# Mutating a minibinder against methenyltetrahydrofolate cyclohydrolase

The starting design is a 75-residue, three-helix minibinder that rests two helices and their connecting loop against methenyltetrahydrofolate cyclohydrolase from unclassified Bacillota. All structures and binding effects here are computed estimates, with no experimental testing.

Target: MIKDMTLDMYCELLASDEPTIGGGTAAAITGAMAASLVMMVANLSIGKKKYLEHEPVFQDVLGKMRDIQQLLLDKADEDKASFEAVMQAFRLPKSNPDEILDRNAAIEDATKTATLVPLSVAMWAIEVVKSAILVIEYGNINARSDGLVGAQLASTCFISAIYNVRTNLITISDQDFVSEINEKVTTAISQMNVFESMWKKFTG

Starting design: GKKSSSELAAEFRKNLEELLAKYLETHNYSEEKKKKLREYFAEALDFLSDMLFPGKPSEKQFEGLVDWILEQVKQ

In silico complex, binder last:
């Protein structure tokens, strides 16, 4: 489990030639750290006289971000496993036409599954940015910089995951699948651009 | 009394719509451009619809949304 590694071990593997631990796992972990920073700001705001009128917002953020933090940690392993499945499909026999057809179908099926992992990571990153906007505006002013770091990390997680979705789509022949995913990506990018406009004004 | 999440979202949306109306009254845009600005603004509000905003939007939140909208109209 990647989430059970020390940071030193993970970074060493990420920097190595290990093909199953790469940018997709890093994007998911980045998103989990973003969720953690948003939770930090909420935790520093709860119970404070100055922020009492917004406590329902911070409690909602805590509940949502705890779940998303754990989901994104699990997505790192899911990303690794989906890449392993694609690699295994490429190793299937190709000595005759029937084997080639079966191999190509297996590669496409595995690549479709591998596409859904970063798509899910991108969608969770949107939810992290939405919560970041709330804690940046209404939360503890002394922790606002941590909220801004959280928003930036979630935005980085998002766009990194979108690059992985697009890379996987290049080789998929099922045009109904490609069209469905591209539509979700287009909507997600529009959403994220709106949300970024709302927190980027605080970076002055 | 306490407001539900849907009531807070409706209040935030109404306050943003009022800010946009005032913004358009004070800026010299063509009626065609105003129509496009309202359309993109409605799209942005739909993306915000499930967020739990407590009260009126801040000046920075509104400015950010306007910047996004103006960028969309240029394209």
């Amino acid at each position: 489990m990647i989430k059970d590694m020390t940071l030193d071990m993970y970074c060493e593997l990420l920097a190595s030639d290990e093909p199953t631990i790469g940018g997709g796992t890093a994007a998911a972990i980045t998103g989990a750290m973003a969720a953690s920073l948003v939770m930090m700001v909420a935790n520093l705001s709860i119970g404070k006289k100055k922020y009492l009128e917004h406590e329902p917002v911070f409690q909602d953020v805590l509940g949502k971000m705890r779940d998303i933090q754990q989901l994104l940690l699990d997505k790192a392993d899911e990303d690794k496993a989906s890449f392993e499945a694609v690699m295994q499909a490429f190793r299937l026999p190709k000595s005759n036409p029937d084997e080639i057809l079966d191999r190509n179908a297996a590669i496409e099926d595995a690549t479709k599954t591998a596409t859904l992992v970063p798509l899910s990571v991108a969608m969770w990153a949107i939810e992290v940015v939405k919560s970041a906007i709330l804690v940046i505006e209404y939360g503890n002013i002394n922790a606002r910089s941590d909220g801004l770091v959280g928003a930036q990390l979630a935005s980085t997680c998002f766009i990194s995951a979108i690059y992985n979705v697009r890379t996987n789509l290049i080789t998929i022949s099922d045009q109904d699948f490609v069209s469905e995913i591209n539509e979700k990506v287009t909507t997600a990018i529009s959403q994220m651009n709106v949300f970024e406009s709302m927190w980027k004004k605080f970076t002055g | 009394g306490k407001k539900s999440s849907s009531e807070l979202a409706a209040e935030f949306r109404k306050n943003l719509e009022e800010l946009l109306a005032k913004y358009l009254e004070t800026h010299n845009y063509s009626e065609e451009k105003k129509k496009k600005l309202r359309e993109y603004f409605a799209e942005a509000l739909d993306f915000l619809s499930d967020m739990l905003f407590p009260g009126k939007p801040s000046e920075k939140q509104f400015e950010g949304l306007v910047d996004w909208i103006l960028e969309q109209v240029k394209q």

On binder helix 2, A44, F47 and L48 cover a hydrophobic patch formed by target V194, F195 and M198. Loop residues M51 and F53 lie against target I133 and L134, while helix 3 runs along target N193 to F202. Salt bridges join binder D50 to target K130 and binder D67 to target K201.

Each design mutates the working design, the best binder so far.

## L to K at position 52, G to A at 55, W to Y at 68

What do a loop charge and a smaller aromatic ring bring?

Result: Predicted affinity increases greatly. Binder L52 touched target V57, whereas K52 forms a salt bridge with target D60, despite target K64 nearby. Y68 keeps tryptophan's contacts with target N193 and V194, and position 55 makes no lasting contact. The bridge may help, though no mutation is isolated. All three carry forward.

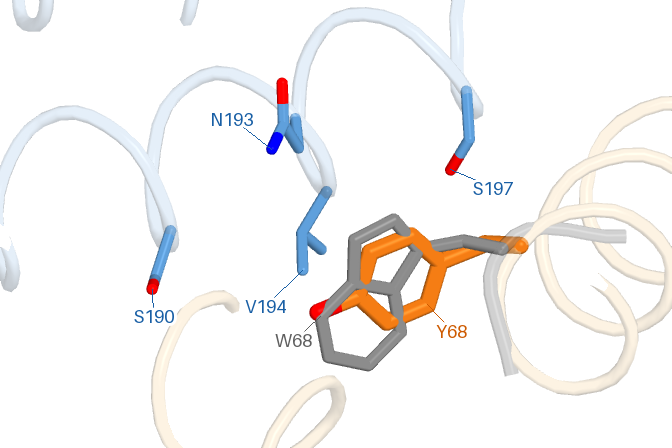
W (gray) to Y (orange) at position 68, beside target N193 and V194 (blue). In every panel, a dashed line is a polar contact in that particular model; some don't hold up in repeat predictions, and the text doesn't count them.

## A to S at position 44, K to V at 52, P to A at 54, E to W at 63

How does a trimmed loop fare alongside two helix mutations?

Result: Predicted affinity decreases sharply, leaving no reliable binding pose from which to read new contacts. Valine cannot keep the salt bridge to target D60, and alanine may loosen the loop where P54 met target H54 and Y138.

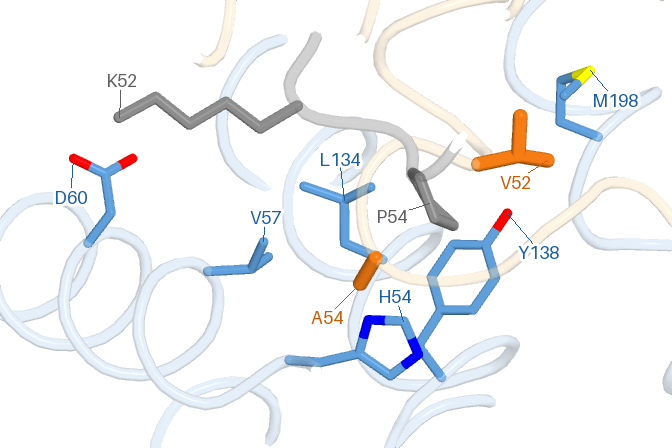
P to A at 54 and K to V at 52, overlaid on the earlier pose near target D60 and Y138.

## P to M at position 54, K to M at 60, Q to L at 61

Does the interface welcome more hydrophobic side chains?

Result: Predicted affinity decreases. Position 54 moves from target H54 and Y138 to L134, while M60 retains target K201 and F202. L61 adds target F202 but loses glutamine's hydrogen bond to target Y138. Binder L48, M51 and F53 also shed contacts, suggesting a poorer overall fit.

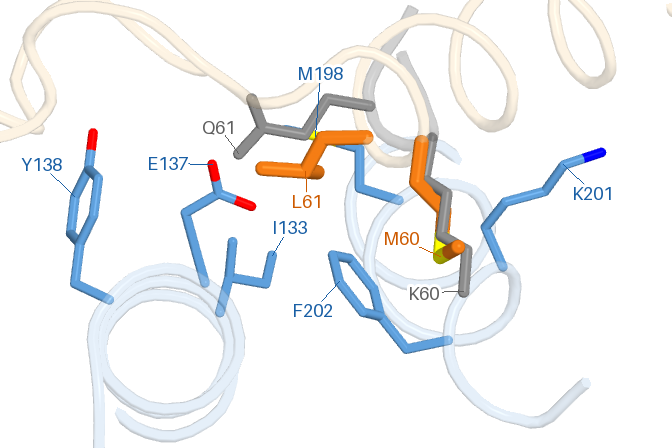
Q to L at 61 and K to M at 60, near target Y138 and F202.

## E to A at position 11, K to T at 33, K to P at 52

What follows from removing these charges?

Result: Predicted affinity increases. P52 trades the salt bridge with target D60 for packing against target V57 and L134. Positions 11 and 33 have no stable target contacts, so proline's nonpolar, rigid ring is the likeliest contributor. All three join the working design.

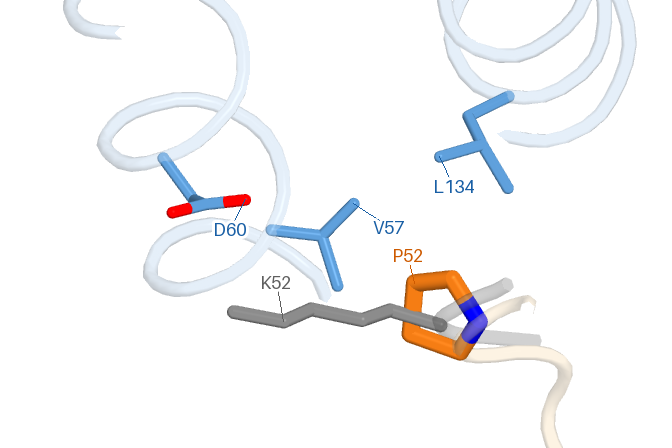
K to P at 52, with target V57, D60 and L134.

## E to R at position 63, G to A at 64, Y to L at 68

How does helix 3 take a charge reversal and a lost ring?

Result: There is a large decrease in predicted affinity, and the pose becomes uncertain. Leucine removes the aromatic surface against target N193 and V194, while R63 may repel target K201, which glutamate only grazed. A64's effect cannot be separated.

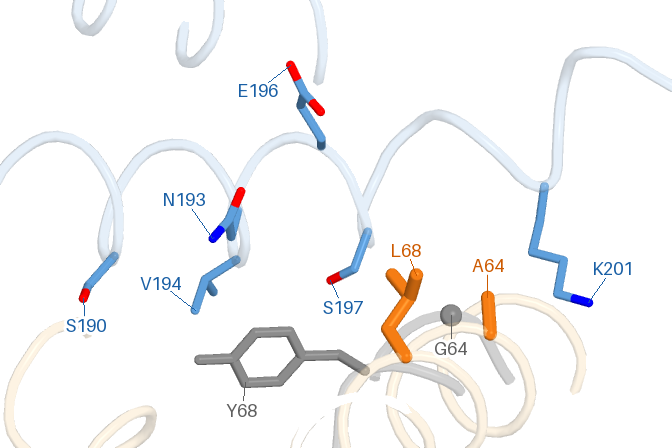
Y to L at 68 and G to A at 64, overlaid near target V194 and S197.

## F to M at position 47, L to N at 48, F to N at 53, K to A at 60

Can the center of the interface turn more polar?

Result: Predicted affinity decreases steeply, with no dependable pose. Binder F47, L48 and F53 together covered target I133, L134, V194, F195 and M198. Asparagine probably suits this surface poorly, since burying an amide without hydrogen-bond partners is costly.

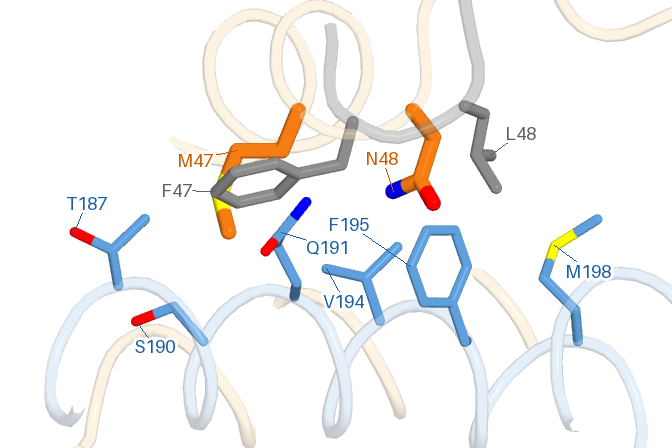
F to M at 47 and L to N at 48, overlaid near target V194 and F195.

## F to A at position 12, F to V at 53, K to L at 60, D to E at 67

What happens when two phenylalanines shrink?

Result: Predicted affinity decreases greatly, and placement is unresolved. Valine probably cannot span target I133, L134, Y138 and M198 as F53 did. F12 only brushed target M198, but may support the binder's own fold.

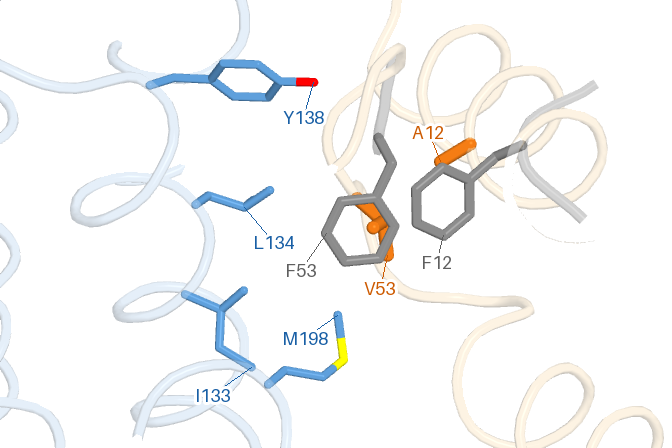
F to V at 53 and F to A at 12, near target L134 and M198.

## A to E at position 21, G to A at 64, L to I at 65, L to K at 70

How do subtle shape changes combine with added charges?

Result: This design increases predicted affinity. Where G64 hardly reached the target, A64 nestles against target S197, M198 and K201, with a backbone hydrogen bond to S197. Binder K60 gains a hydrogen bond to the target K201 backbone, I65 loses leucine's contact with target M198, and positions 21 and 70 stay off the interface.

Alanine plausibly fills a small gap and steadies the helix, which suggests its companions caused the earlier loss. All four mutations carry forward.

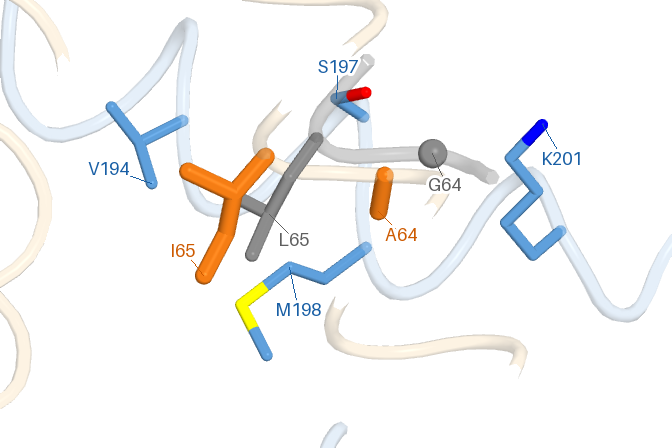
G to A at 64 and L to I at 65, near target S197, M198 and K201.

## F to Y at position 47, P to E at 52, S to Y at 58

Is there room for two tyrosines and an acid?

Result: Predicted affinity decreases markedly, without a clear pose. Y47 adds a hydroxyl where phenylalanine met target V194 and F195, and E52 puts charge beside target V57 and L134. Tyrosine may also disrupt the hydrogen bond from S58 to target E137.

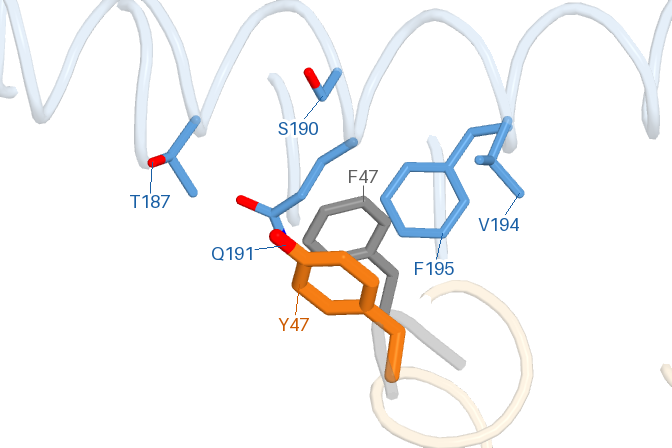
F to Y at 47, overlaid near target Q191, V194 and F195.

## A to L at position 44, E to K at 63, A to R at 64, D to E at 67

Can the interface alanines grow?

Result: The decrease in predicted affinity is large, and no convincing pose emerges. A44 sat against target V194 and A64 against target S197 and M198, so crowding is plausible. K63 and R64 could also repel target K201.

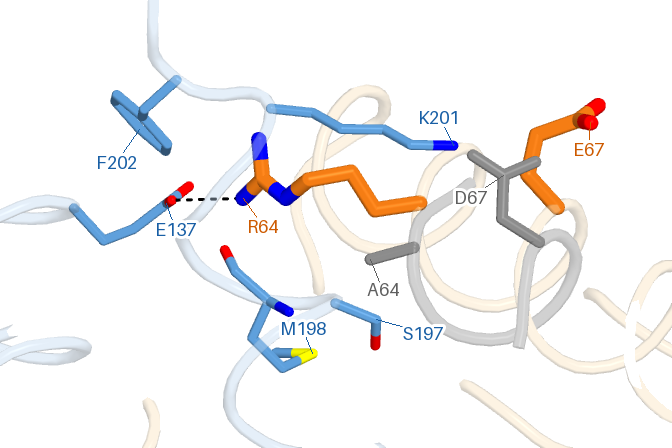
A to R at 64 and D to E at 67, near target S197 and K201.

## A to G at position 44, P to L at 52, A to V at 64

What about modest size changes without new charges?

Result: Predicted affinity again decreases sharply, with uncertain placement. Glycine removes the methyl touching target V194, and leucine gives up proline's rigidity beside target V57 and L134. Branched valine may fit poorly against target S197 and M198.

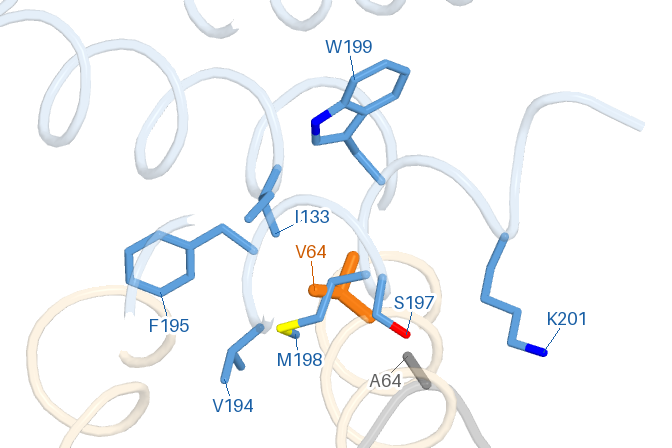
A to V at 64, overlaid near target S197, M198 and K201.

## K to F at position 60, Q to R at 61, A to Y at 64, Y to I at 68

Can helix 3 carry its aromatic rings elsewhere?

Result: Predicted affinity decreases heavily, and the pose is unreliable. F60 cannot make lysine's hydrogen bond to target K201, and R61 may disturb glutamine's bonds to target E137 and Y138. Y64 probably overfills alanine's space.

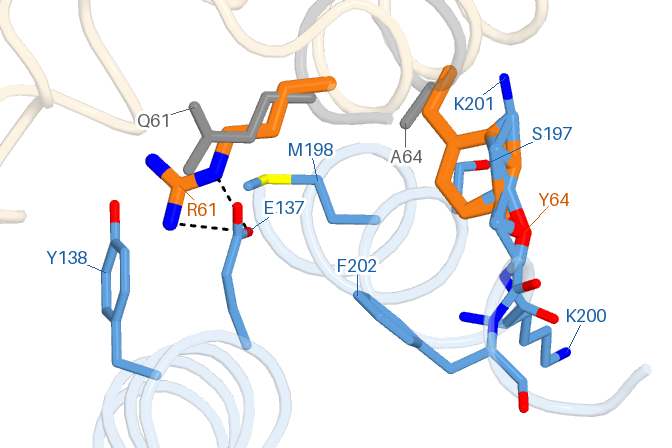
A to Y at 64 and Q to R at 61, near target E137, Y138 and M198.

## F to D at position 47, A to Q at 64, D to M at 67

What if acidic and hydrophobic character trade places?

Result: A steep decrease in predicted affinity follows, with no settled pose. Aspartate replaces the ring covering target V194 and F195, methionine cannot form a salt bridge with target K201, and Q64 may crowd target S197.

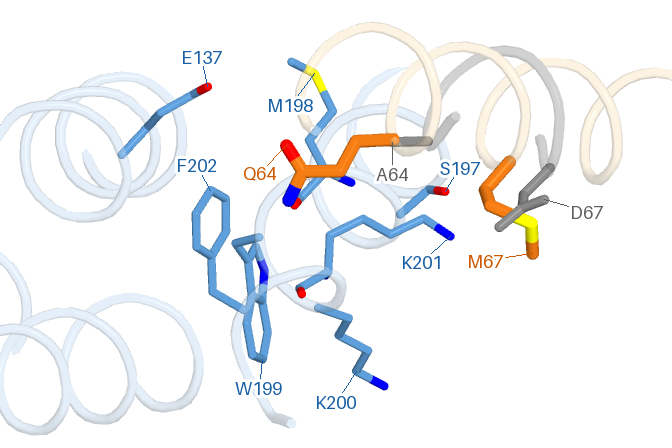
A to Q at 64 and D to M at 67, overlaid near target S197 and K201.

## M to S at position 51, E to D at 63, Y to R at 68

Can more polar residues replace methionine and tyrosine?

Result: Predicted affinity decreases greatly, leaving the binding geometry unclear. Serine is probably too short to replace M51 against target K130, I133 and L134. Arginine brings charge where Y68 covered target N193 and V194.

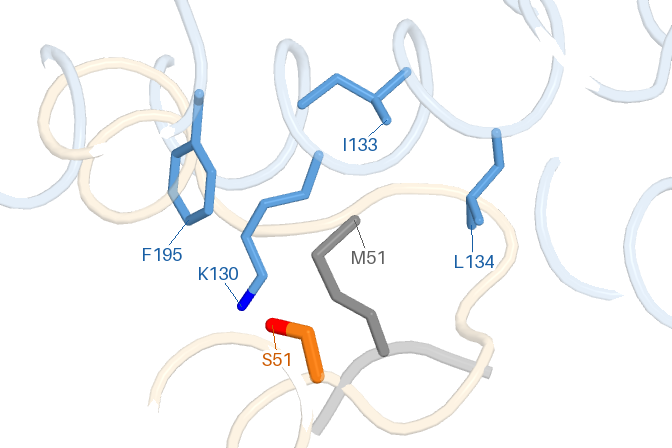
M to S at 51, overlaid near target K130, I133 and L134.

## M to G at position 51, F to Q at 53, K to P at 60, E to N at 63

How do a loop glycine and a helix proline fare?

Result: This combination sharply decreases predicted affinity and lacks a trustworthy pose. Both M51 and F53, which covered target I133 and L134, are gone. Proline also removes lysine's reach to target K201 and may distort helix 3.

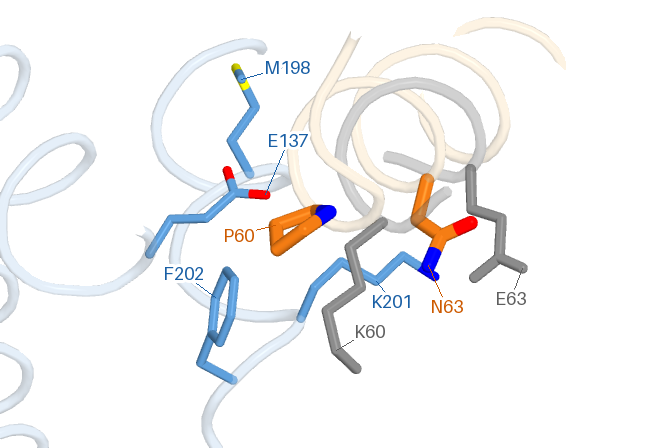
K to P at 60 and E to N at 63, overlaid near target K201 and F202.

## F to S at position 47, D to V at 50, P to V at 54

What comes of shifting hydrophobicity from helix 2 to the loop?

Result: Predicted affinity shows a large decrease, with the pose in doubt. V50 removes a like-charge pairing with target E127, but also the salt bridge to target K130. Serine probably leaves F47's patch around target V194 uncovered.

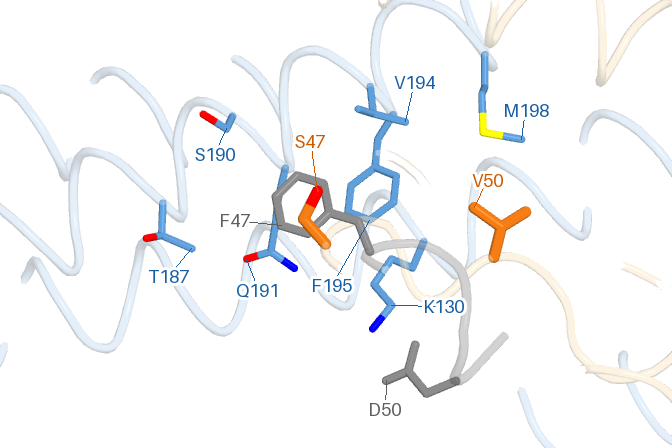
F to S at 47 and D to V at 50, overlaid near target K130 and V194.

## P to Y at position 52, D to Q at 67, Y to W at 68

How does the original tryptophan do in new company?

Result: Predicted affinity decreases strongly, and no firm pose appears. W68 contacted target N193 and V194 in the starting design, so suspicion falls more on losing proline's fit against target V57 and L134, or the salt bridge to target K201.

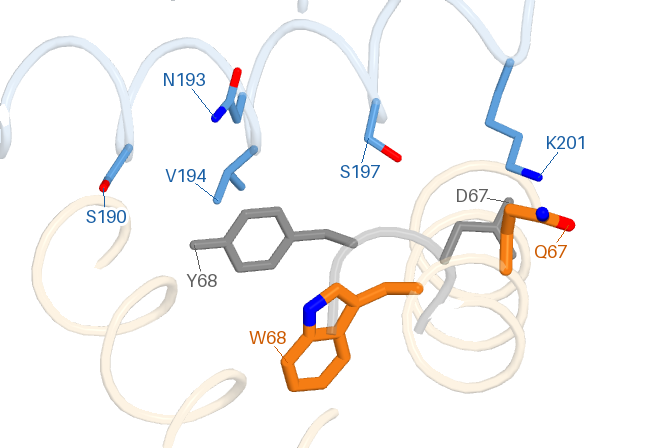
Y to W at 68 and D to Q at 67, overlaid near target V194 and K201.

## D to H at position 50, Q to V at 61, A to E at 64

Can a negative charge move from the loop to helix 3?

Result: Predicted affinity decreases steeply, without a reliable pose. Histidine probably weakens the pairing with target K130, and valine cannot reproduce glutamine's hydrogen bonds to target E137 and Y138. E64 could attract target K201 but may be too large.

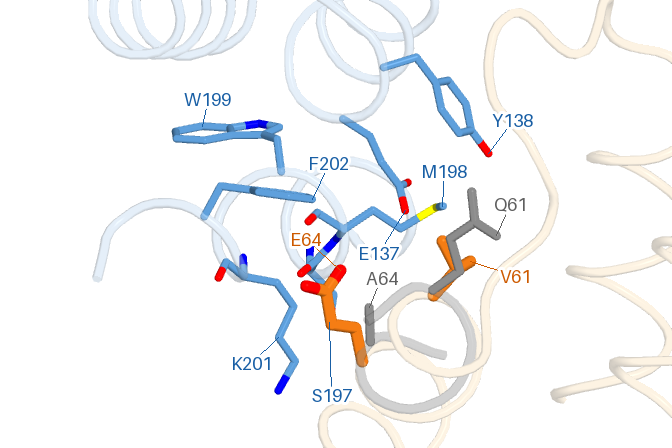
A to E at 64 and Q to V at 61, overlaid near target E137, Y138 and K201.

## The final design

The best design is the one that pairs A64 with E21, I65 and K70, inheriting A11, T33, P52, A55 and Y68. Its modeled interface is confident, and its predicted affinity is far above the starting design's.

Final design: GKKSSSELAAAFRKNLEELLEKYLETHNYSEETKKKLREYFAEALDFLSDMPFPAKPSEKQFEAIVDYIKEQVKQ

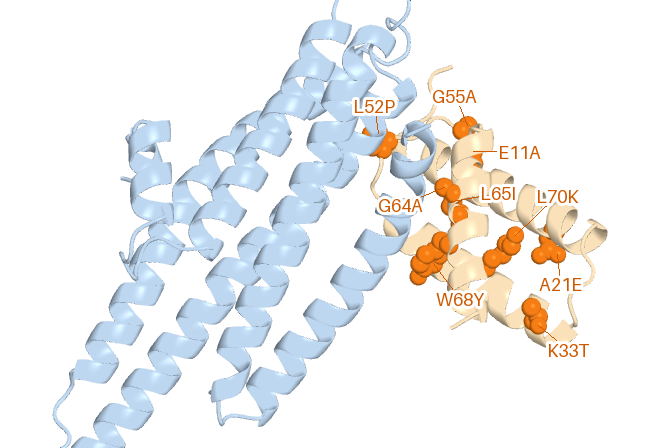
The final complex, with the target pale blue, the binder pale orange and mutated side chains as orange spheres.

## What this target wants

The predictions favor a hydrophobic center: binder F47 and L48 over target V194, F195 and M198, and binder M51 and F53 over target I133 and L134. They also favor proline at binder position 52, an aromatic ring at 68, and small alanines at 44 and 64.

Around that center, the preferred models keep specific polar partners. Binder D50 and D67 pair with target K130 and K201, respectively. Binder S58 and Q61 hydrogen-bond to target E137, Q61 also reaches target Y138, and binder K60 bonds to the target K201 backbone.

The predictions argue against shrinking the central hydrophobic residues or making them polar, removing the polar partners, or exceeding alanine's size at position 64. Because every design changes several residues, these preferences are inferred from combinations.